Design review of a nanobody against a bacterial plasmid stabilization protein

A phenylalanine on a strand near the N-terminus was the most distinctive residue of the site. It lay among leucines and other aromatic side chains, with charged helical residues nearby. The target was a bacterial plasmid stabilization system protein, or possibly one domain of it, and the binder was a nanobody of 123 residues. Nothing was measured at the bench: all structures and effects on binding were computed.

Target sequence: MRLSFTNRFVKAYKKLPRQIREATDKQLGLLLSDPNHPSLNMKKMQGVPDIWEARVTKSYRFTFQIDDEVYTLRNIGPHDILEKP

Starting nanobody: EVQLVESGGGVVQPGRSLRLSCAASGFFLILYTMHWVRQAPGKGLEWIGNIIDDGSTKYNPSLKSLVTISRDDSTNTLYLQMNSLRAEDTAIYYCARDEDPDNPSSNGEYDYWGKGTLVTVSS

Predicted starting complex, target first:
Amino acid sequence: MRLSFTNRFVKAYKKLPRQIREATDKQLGLLLSDPNHPSLNMKKMQGVPDIWEARVTKSYRFTFQIDDEVYTLRNIGPHDILEKP
Amino acid sequence: EVQLVESGGGVVQPGRSLRLSCAASGFFLILYTMHWVRQAPGKGLEWIGNIIDDGSTKYNPSLKSLVTISRDDSTNTLYLQMNSLRAEDTAIYYCARDEDPDNPSSNGEYDYWGKGTLVTVSS
């Protein structure tokens, strides 16, 4: 599996507080090495086609798509980003 | 843990080319502004250039024609290509991560550094 970074994700990542960026780096590493790790709490989203969400911290999430061997990272931020995944 | 490891240094003859590598772990290079910096014996740090998230590069004007910075996102590795090497290019070469993700012309402070790789240009 590989990561593909969208411009939207990169822009959102750069606006995160430093400690959330560090937590995100850790969670992206887990997505690649152990996608079943409980801290990811990875779920397929309802109401949107083929979009997944995962946990960064209590209050922060990221969204992605899975195609072939690629995780395409879409958005990251506070919980309300799930309204625009 | 965040780690940067430079490699590819050594003794080279003047006029030759050399490619340095910087392997990153604990973060993804594409999410940060990354810099190459060098320090010649007995001198201060000299900025070589940077690469930002979209792959755009900026260079020190005095080195612009001699160097190229690139990034391989699949291996999370940063590169410095140096051409037409001269004795004055003898230095320890470092890769470093910018602390400010939003401003490539920030205060120039870098939060993580590699330990450096020595390049010696000698006839």
């Amino acid at each position: 599996m590989r990561l593909s970074f969208t411009n939207r994700f990169v822009k959102a990542y750069k606006k995160l507080p430093r400690q959330i960026r560090e937590a995100t780096d850790k969670q992206l590493g887990l997505l690649l090495s152990d996608p079943n790790h409980p801290s990811l709490n990875m779920k397929k989203m309802q109401g949107v086609p083929d979009i997944w969400e995962a946990r960064v911290t209590k209050s922060y999430r990221f969204t992605f798509q899975i195609d072939d061997e690629v995780y395409t990272l879409r958005n990251i931020g506070p919980h309300d980003i799930l309204e625009k995944p | 843990e965040v780690q940067l490891v430079e490699s590819g240094g050594g003794v080279v003859q003047p006029g030759r080319s050399l490619r340095l590598s910087c392997a990153a772990s604990g973060f993804f290079l594409i999410l940060y502004t990354m810099h190459w910096v060098r320090q010649a014996p007995g001198k201060g740090l000299e900025w070589i250039g940077n690469i930002i998230d979209d792959g755009s590069t900026k260079y020190n004007p005095s080195l612009k024609s001699l160097v190229t910075i690139s990034r391989d996102d699949s291996t999370n590795t940063l590169y410095l290509q140096m051409n037409s090497l001269r004795a004055e290019d003898t230095a320890i070469y470092y890769c470093a991560r910018d602390e400010d993700p939003d401003n490539p012309s920030s205060n120039g402070e870098y939060d993580y550094w590699g330990k450096g790789t020595l390049v010696t240009v000698s006839s």

Numbering ran sequentially along each chain and followed no antibody scheme. At the start, the binder's CDR1 residues F28, I30 and L31 gathered around that phenylalanine, target F5, while binder Y32 met target Y13 and D25. From CDR2, D53 reached target V10 and K14, and CDR3 faced the basic target residues K14, R18 and R21. Each round made one mutation in the best design so far, called the reference.

Round 1 made Y32->F in CDR1, which according to the model likely weakened binding greatly. The tyrosine had rested against target Y13 and formed hydrogen bonds with target Y13 and D25. With phenylalanine, the binder could not be placed reliably. Since only the hydroxyl was removed, this spot probably needed a side chain with a polar end. The starting design remained the reference.

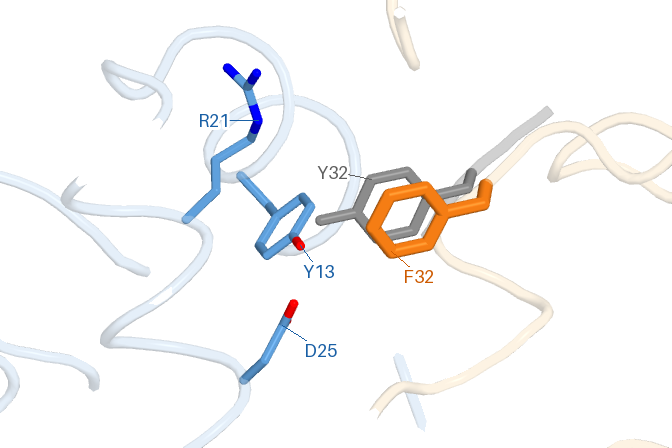
Y32->F is shown with the old side chain in gray, the new one in orange, and target Y13, R21 and D25 in blue. These views use one predicted model apiece and draw its polar contacts as dashes; the text follows the consensus of the predictions, so the two can differ.

In round 2, predicted affinity after D53->A in CDR2 turned out about unchanged. Aspartate had lain against target V10 and formed a salt bridge with target K14, whereas alanine only grazed them. The bridge apparently brought little net benefit, as often happens when charged groups must give up water to pair. The mutation was not kept.

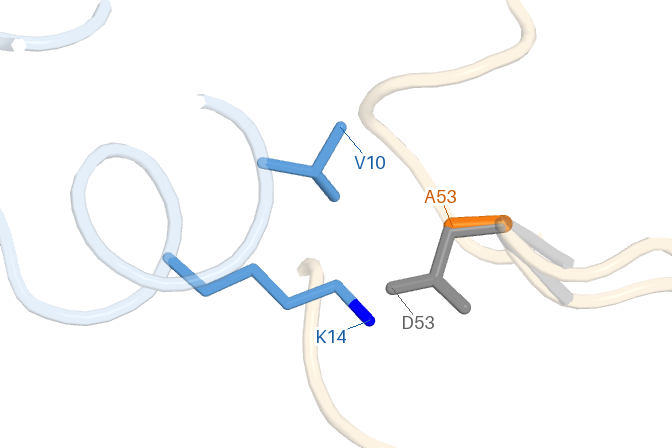
D53->A is shown beside target V10 and K14.

Round 3 tried L31->N in CDR1, and my read of the prediction was a probable large loss in affinity. Leucine had nestled among target F5, F9 and Y13, and the asparagine variant gave no trustworthy binding arrangement. An amide is similar in size but needs hydrogen-bond partners, which this aromatic cluster was probably ill equipped to supply. Leucine stayed.

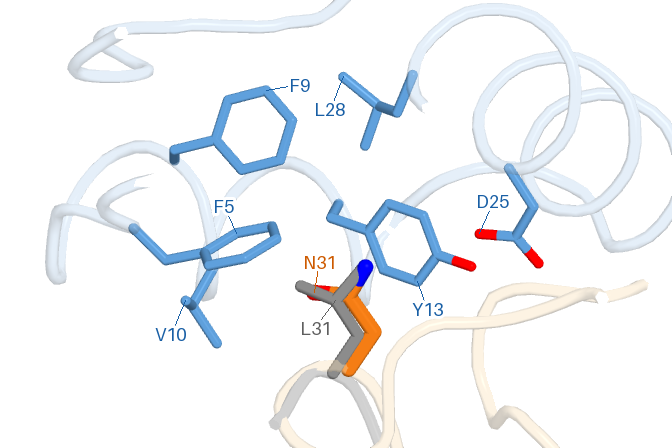
L31->N is laid onto the earlier design's pose, with target F5, F9, V10, Y13, D25 and L28.

As a result of D53->S in round 4, predicted affinity was gained. Serine gave up the aspartate's packing against target V10 and replaced the salt bridge to target K14 with a hydrogen bond. A small hydroxyl may have engaged the lysine at a lower cost in lost hydration, while offering a bond that alanine could not. This design became the reference.

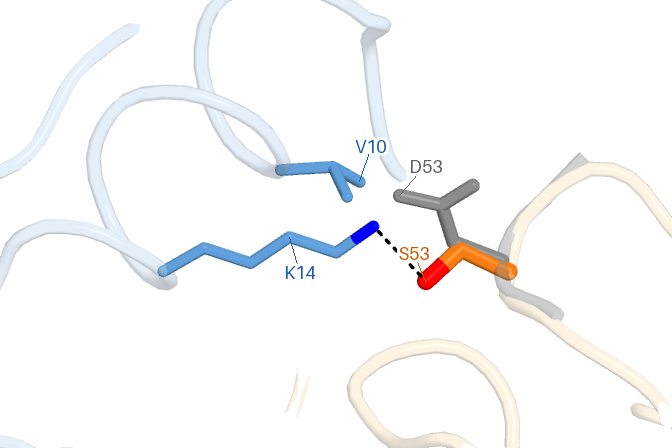
D53->S is shown with target V10 and K14.

If tested, round 5's F28->M in CDR1 was expected to come out behind the reference. Phenylalanine had spanned target L3, F5, L28 and L32, but methionine held on to F5 alone. A thin, flexible chain seemed unable to cover this broad hydrophobic surface as a ring did, and F28 was retained.

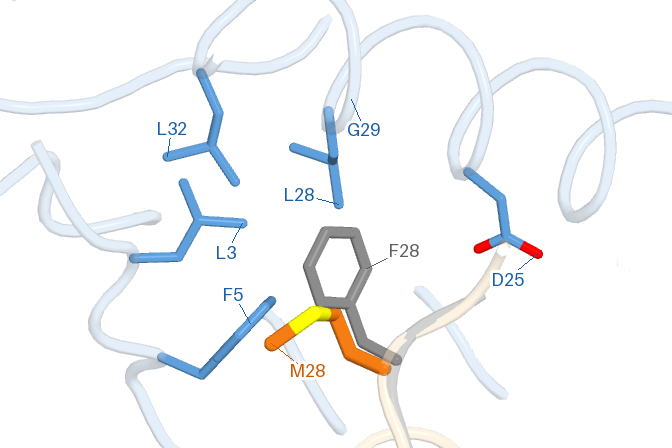
F28->M is shown against target L3, F5, D25, L28, G29 and L32.

From what the model said, Y32->R in round 6 likely enhanced binding by a large margin. In the reference, tyrosine had packed against target Y13 and hydrogen-bonded to it. Arginine lost those contacts and sat near target R21, a like charge. Elsewhere, binder R97 was no longer close to the similarly charged target R18, and binder D111 lost its salt bridge to that residue. Relief of the R97 repulsion may have helped, but the contacts did not explain so large a gain. The new reference carried D53->S + Y32->R.

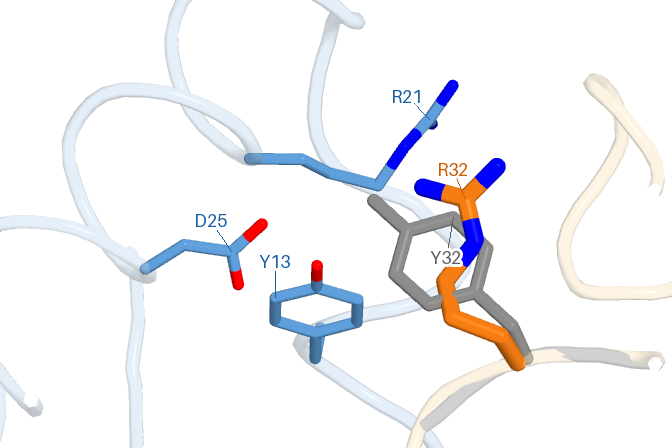
Y32->R is shown with target Y13, R21 and D25.

In round 7, computed affinity following F27->N in CDR1 turned out far lower. Both side chains merely brushed target D25. The variant even added contacts: binder F28 packed against target D25, and binder R32 formed a hydrogen bond with target Y13 and a salt bridge with target E22. These did not account for the loss, so F27 may have mattered through the shape of its own loop. The mutation was dropped.

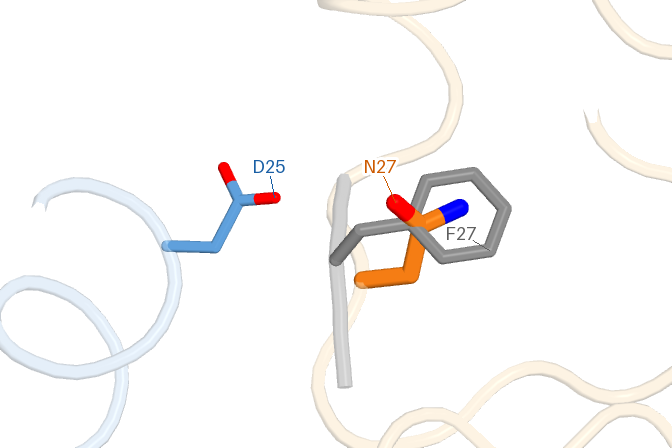
F27->N is shown near target D25.

My read of the modelled F27->G in round 8 was a probable loss in affinity, though a smaller one than with asparagine. Glycine, like phenylalanine, made only glancing contact with target D25. Both replacements removed a large hydrophobic group, consistent with the ring supporting CDR1 from within. The reference kept F27.

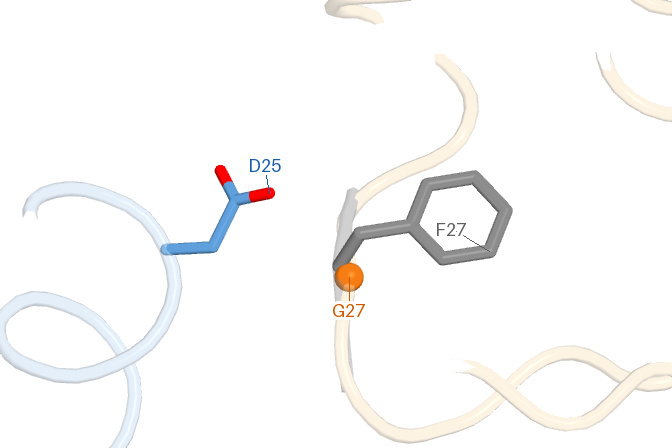
F27->G is shown near target D25.

With E99->D in CDR3 in round 9, predicted affinity was neither clearly gained nor lost. Glutamate had scarcely reached target R21, while the shorter aspartate formed a salt bridge with target R18. As in round 2, a charge pair seemed to be worth little in itself, and the reference stood.

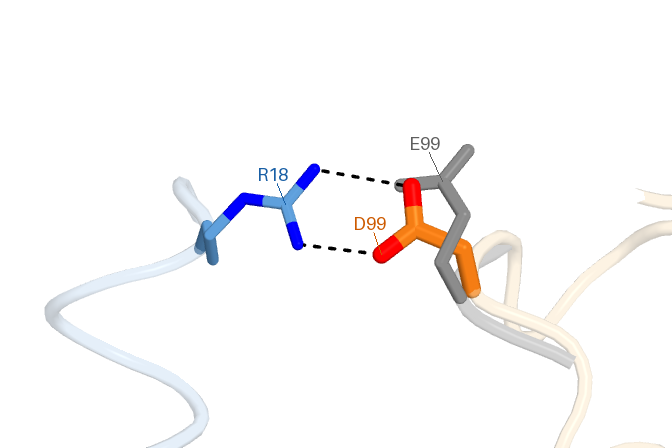
E99->D is shown with target R18.

Round 10's L31->F was expected to finish far behind the reference in a test. Leucine by then contacted target F5, F9, V10 and Y13. Phenylalanine kept all of these and reached target L28 too, but binder P101 lost its packing against target K14. The larger ring may have shifted the binder out of its best fit. Together with round 3, this suggested that the pocket selected for size and shape as well as hydrophobicity, and L31 stayed.

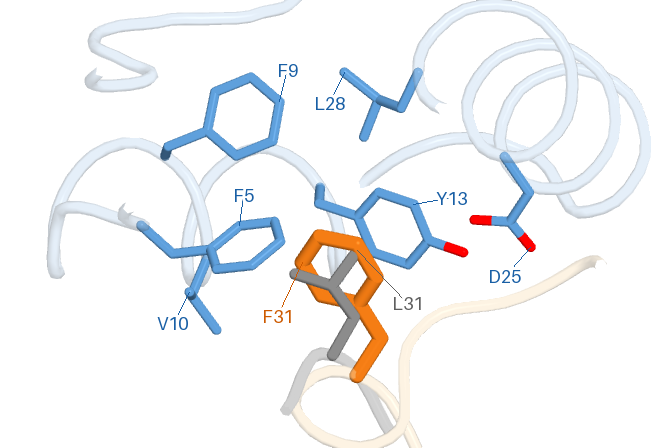
L31->F is shown among target F5, F9, V10, Y13, D25 and L28.

By the model's account, P101->E in CDR3 in round 11 likely diminished binding sharply. Proline had leaned on target K14 and R21, whose long side chains offer nonpolar surface below their charged tips. Glutamate paired with target R18 instead, and the neighbouring binder D102 lost the packing and salt bridge it had been making with target K14. The new charge pair apparently could not repay that disruption, and the mutation was set aside.

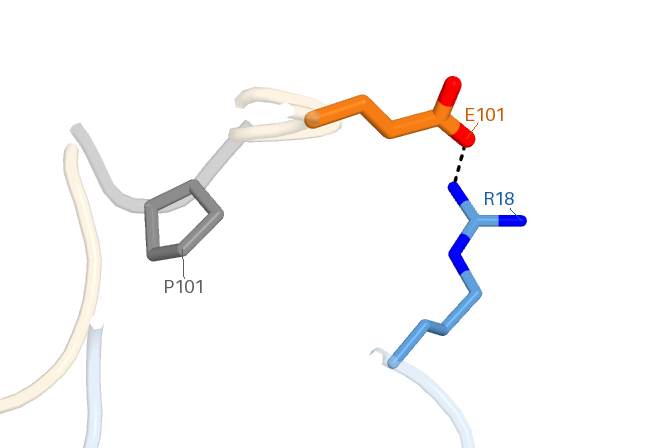
P101->E is shown with target R18, with the old binder laid onto the new pose.

Predicted affinity after P101->W in round 12 turned out much lower. Tryptophan still lay against target K14 and R21, but binder L31 lost contact with target V10, and binder R32 was no longer near target R21. These changes in CDR1 suggested that the added bulk, or the loss of proline's backbone constraint, altered how the binder sat. Proline was kept.

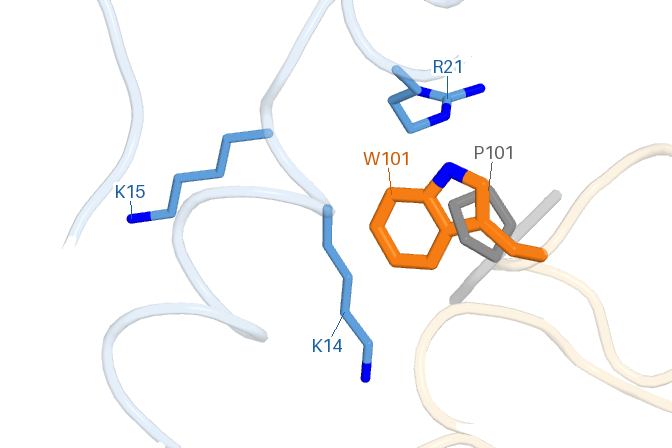
P101->W is shown with target K14, K15 and R21.

For K58->N in CDR2 in round 13, I read the prediction as probably no real difference. Neither residue made a lasting contact with the target, which likely explained the tolerance. A salt bridge appeared between binder E99 and target R21 without evident benefit, and the mutation was not carried forward.

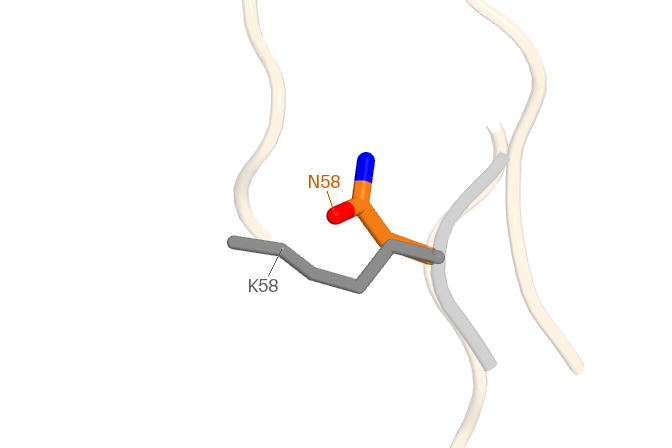
K58->N is shown with no target residue near enough to be drawn.

As a result of S53->Q in round 14, a great deal of predicted affinity was lost. Glutamine packed against target V10 but did not keep serine's hydrogen bond to target K14. Although polar, it was probably too long to put its amide where the hydroxyl had been. S53 remained.

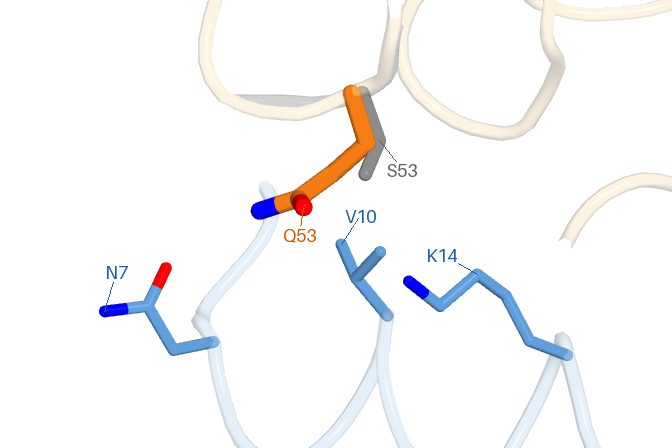
S53->Q is shown with target N7, V10 and K14.

Put to a test, round 15's S53->V was expected to trail the reference. Valine also exchanged the hydrogen bond to target K14 for contact with target V10, at a smaller cost than glutamine, and was not kept. Aspartate, glutamine and valine had all packed against V10 and all fared worse than serine, so a compact partner for K14 seemed more useful here than extra packing.

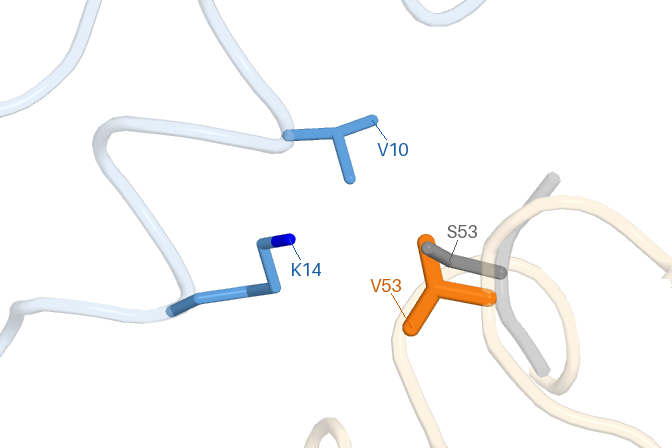
S53->V is shown with target V10 and K14.

The model indicated that G26->K in CDR1 in round 16 likely had no real effect on binding. Glycine had only skimmed target D25, and lysine did the same without forming a salt bridge. An opposite charge in the vicinity was apparently not enough, and the reference was unchanged.

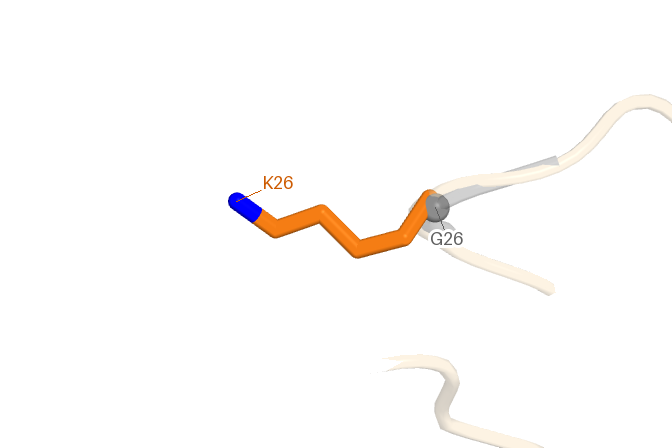
G26->K is shown with no target residue within drawing range.

In round 17, modelled affinity following P101->D turned out far lower. Proline's packing against target K14 and R21 disappeared, and aspartate found no stable partner despite those positive charges. A new backbone hydrogen bond between binder L31 and target K14 did not compensate. With glutamate and tryptophan also disfavored, proline's compact, rigid ring seemed to be what counted, and it stayed.

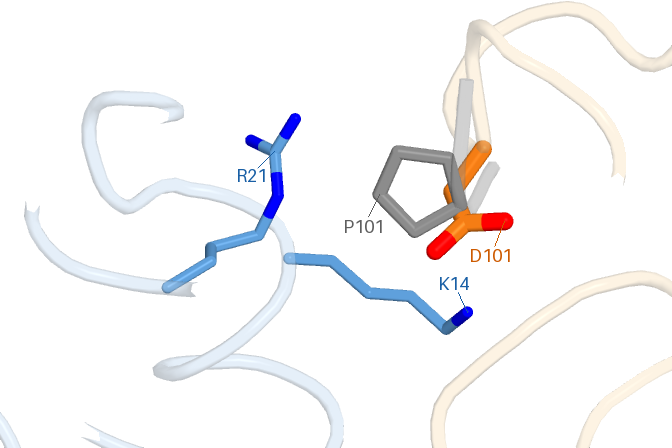
P101->D is shown with target K14 and R21.

My read of the computed result for R97->E in CDR3 in round 18 was a probable large loss in affinity. Arginine had no persistent target contact in the reference, yet the glutamate variant could not be positioned with any certainty. Direct contacts offered no explanation, though reversing a charge at the base of CDR3 may have disturbed the loop's internal support. The mutation was rejected.

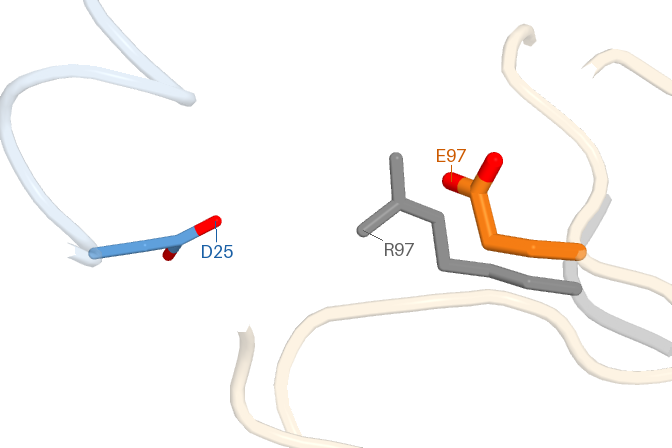
R97->E is shown with target D25.

The best design overall was the one from round 6, carrying D53->S + Y32->R. It was predicted to bind far better than the starting nanobody, and its interface was modelled with confidence.

Final nanobody: EVQLVESGGGVVQPGRSLRLSCAASGFFLILRTMHWVRQAPGKGLEWIGNIISDGSTKYNPSLKSLVTISRDDSTNTLYLQMNSLRAEDTAIYYCARDEDPDNPSSNGEYDYWGKGTLVTVSS

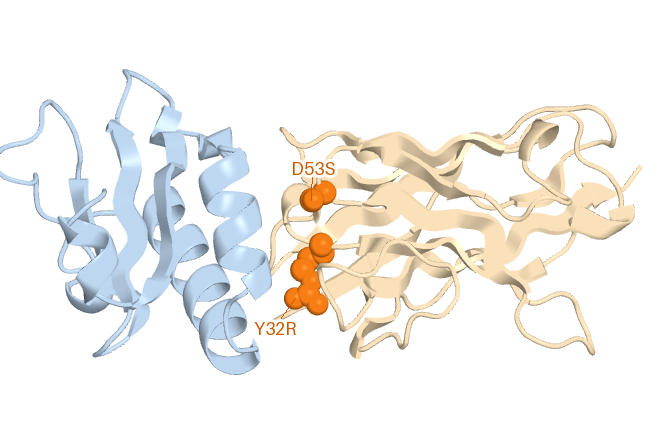
The whole final complex is shown with the target in pale blue, the binder in pale orange, and the side chains that differ from the start as orange spheres.

The predictions favored a binder whose CDR1 covered the hydrophobic patch around target F5. That meant an aromatic ring at binder position 28, reaching across target L3, F5, L28 and L32, and a leucine at position 31, fitted among target F5, F9, V10 and Y13. Binder I30 also lay against F5 but was never varied. Position 32 appeared to need a polar tip, with arginine well ahead of tyrosine for reasons the contacts left open. Around target K14, the favored arrangement was a small hydrogen-bonding serine at binder position 53 and a proline at 101 that also met target R21, accompanied by a salt bridge to K14 from the unmutated binder D102.

The predictions argued against a slimmer side chain at binder position 28, a polar or bulkier one at 31, phenylalanine at 32, larger residues at 53, and acidic or bulky replacements for P101. They also favored leaving binder F27 and R97 alone, although neither did much directly at the final interface. Binder positions 26, 58 and 99 tolerated the mutations tried. Added salt bridges brought no predicted gain, and the model mostly rewarded keeping the close fit around target F5 and K14.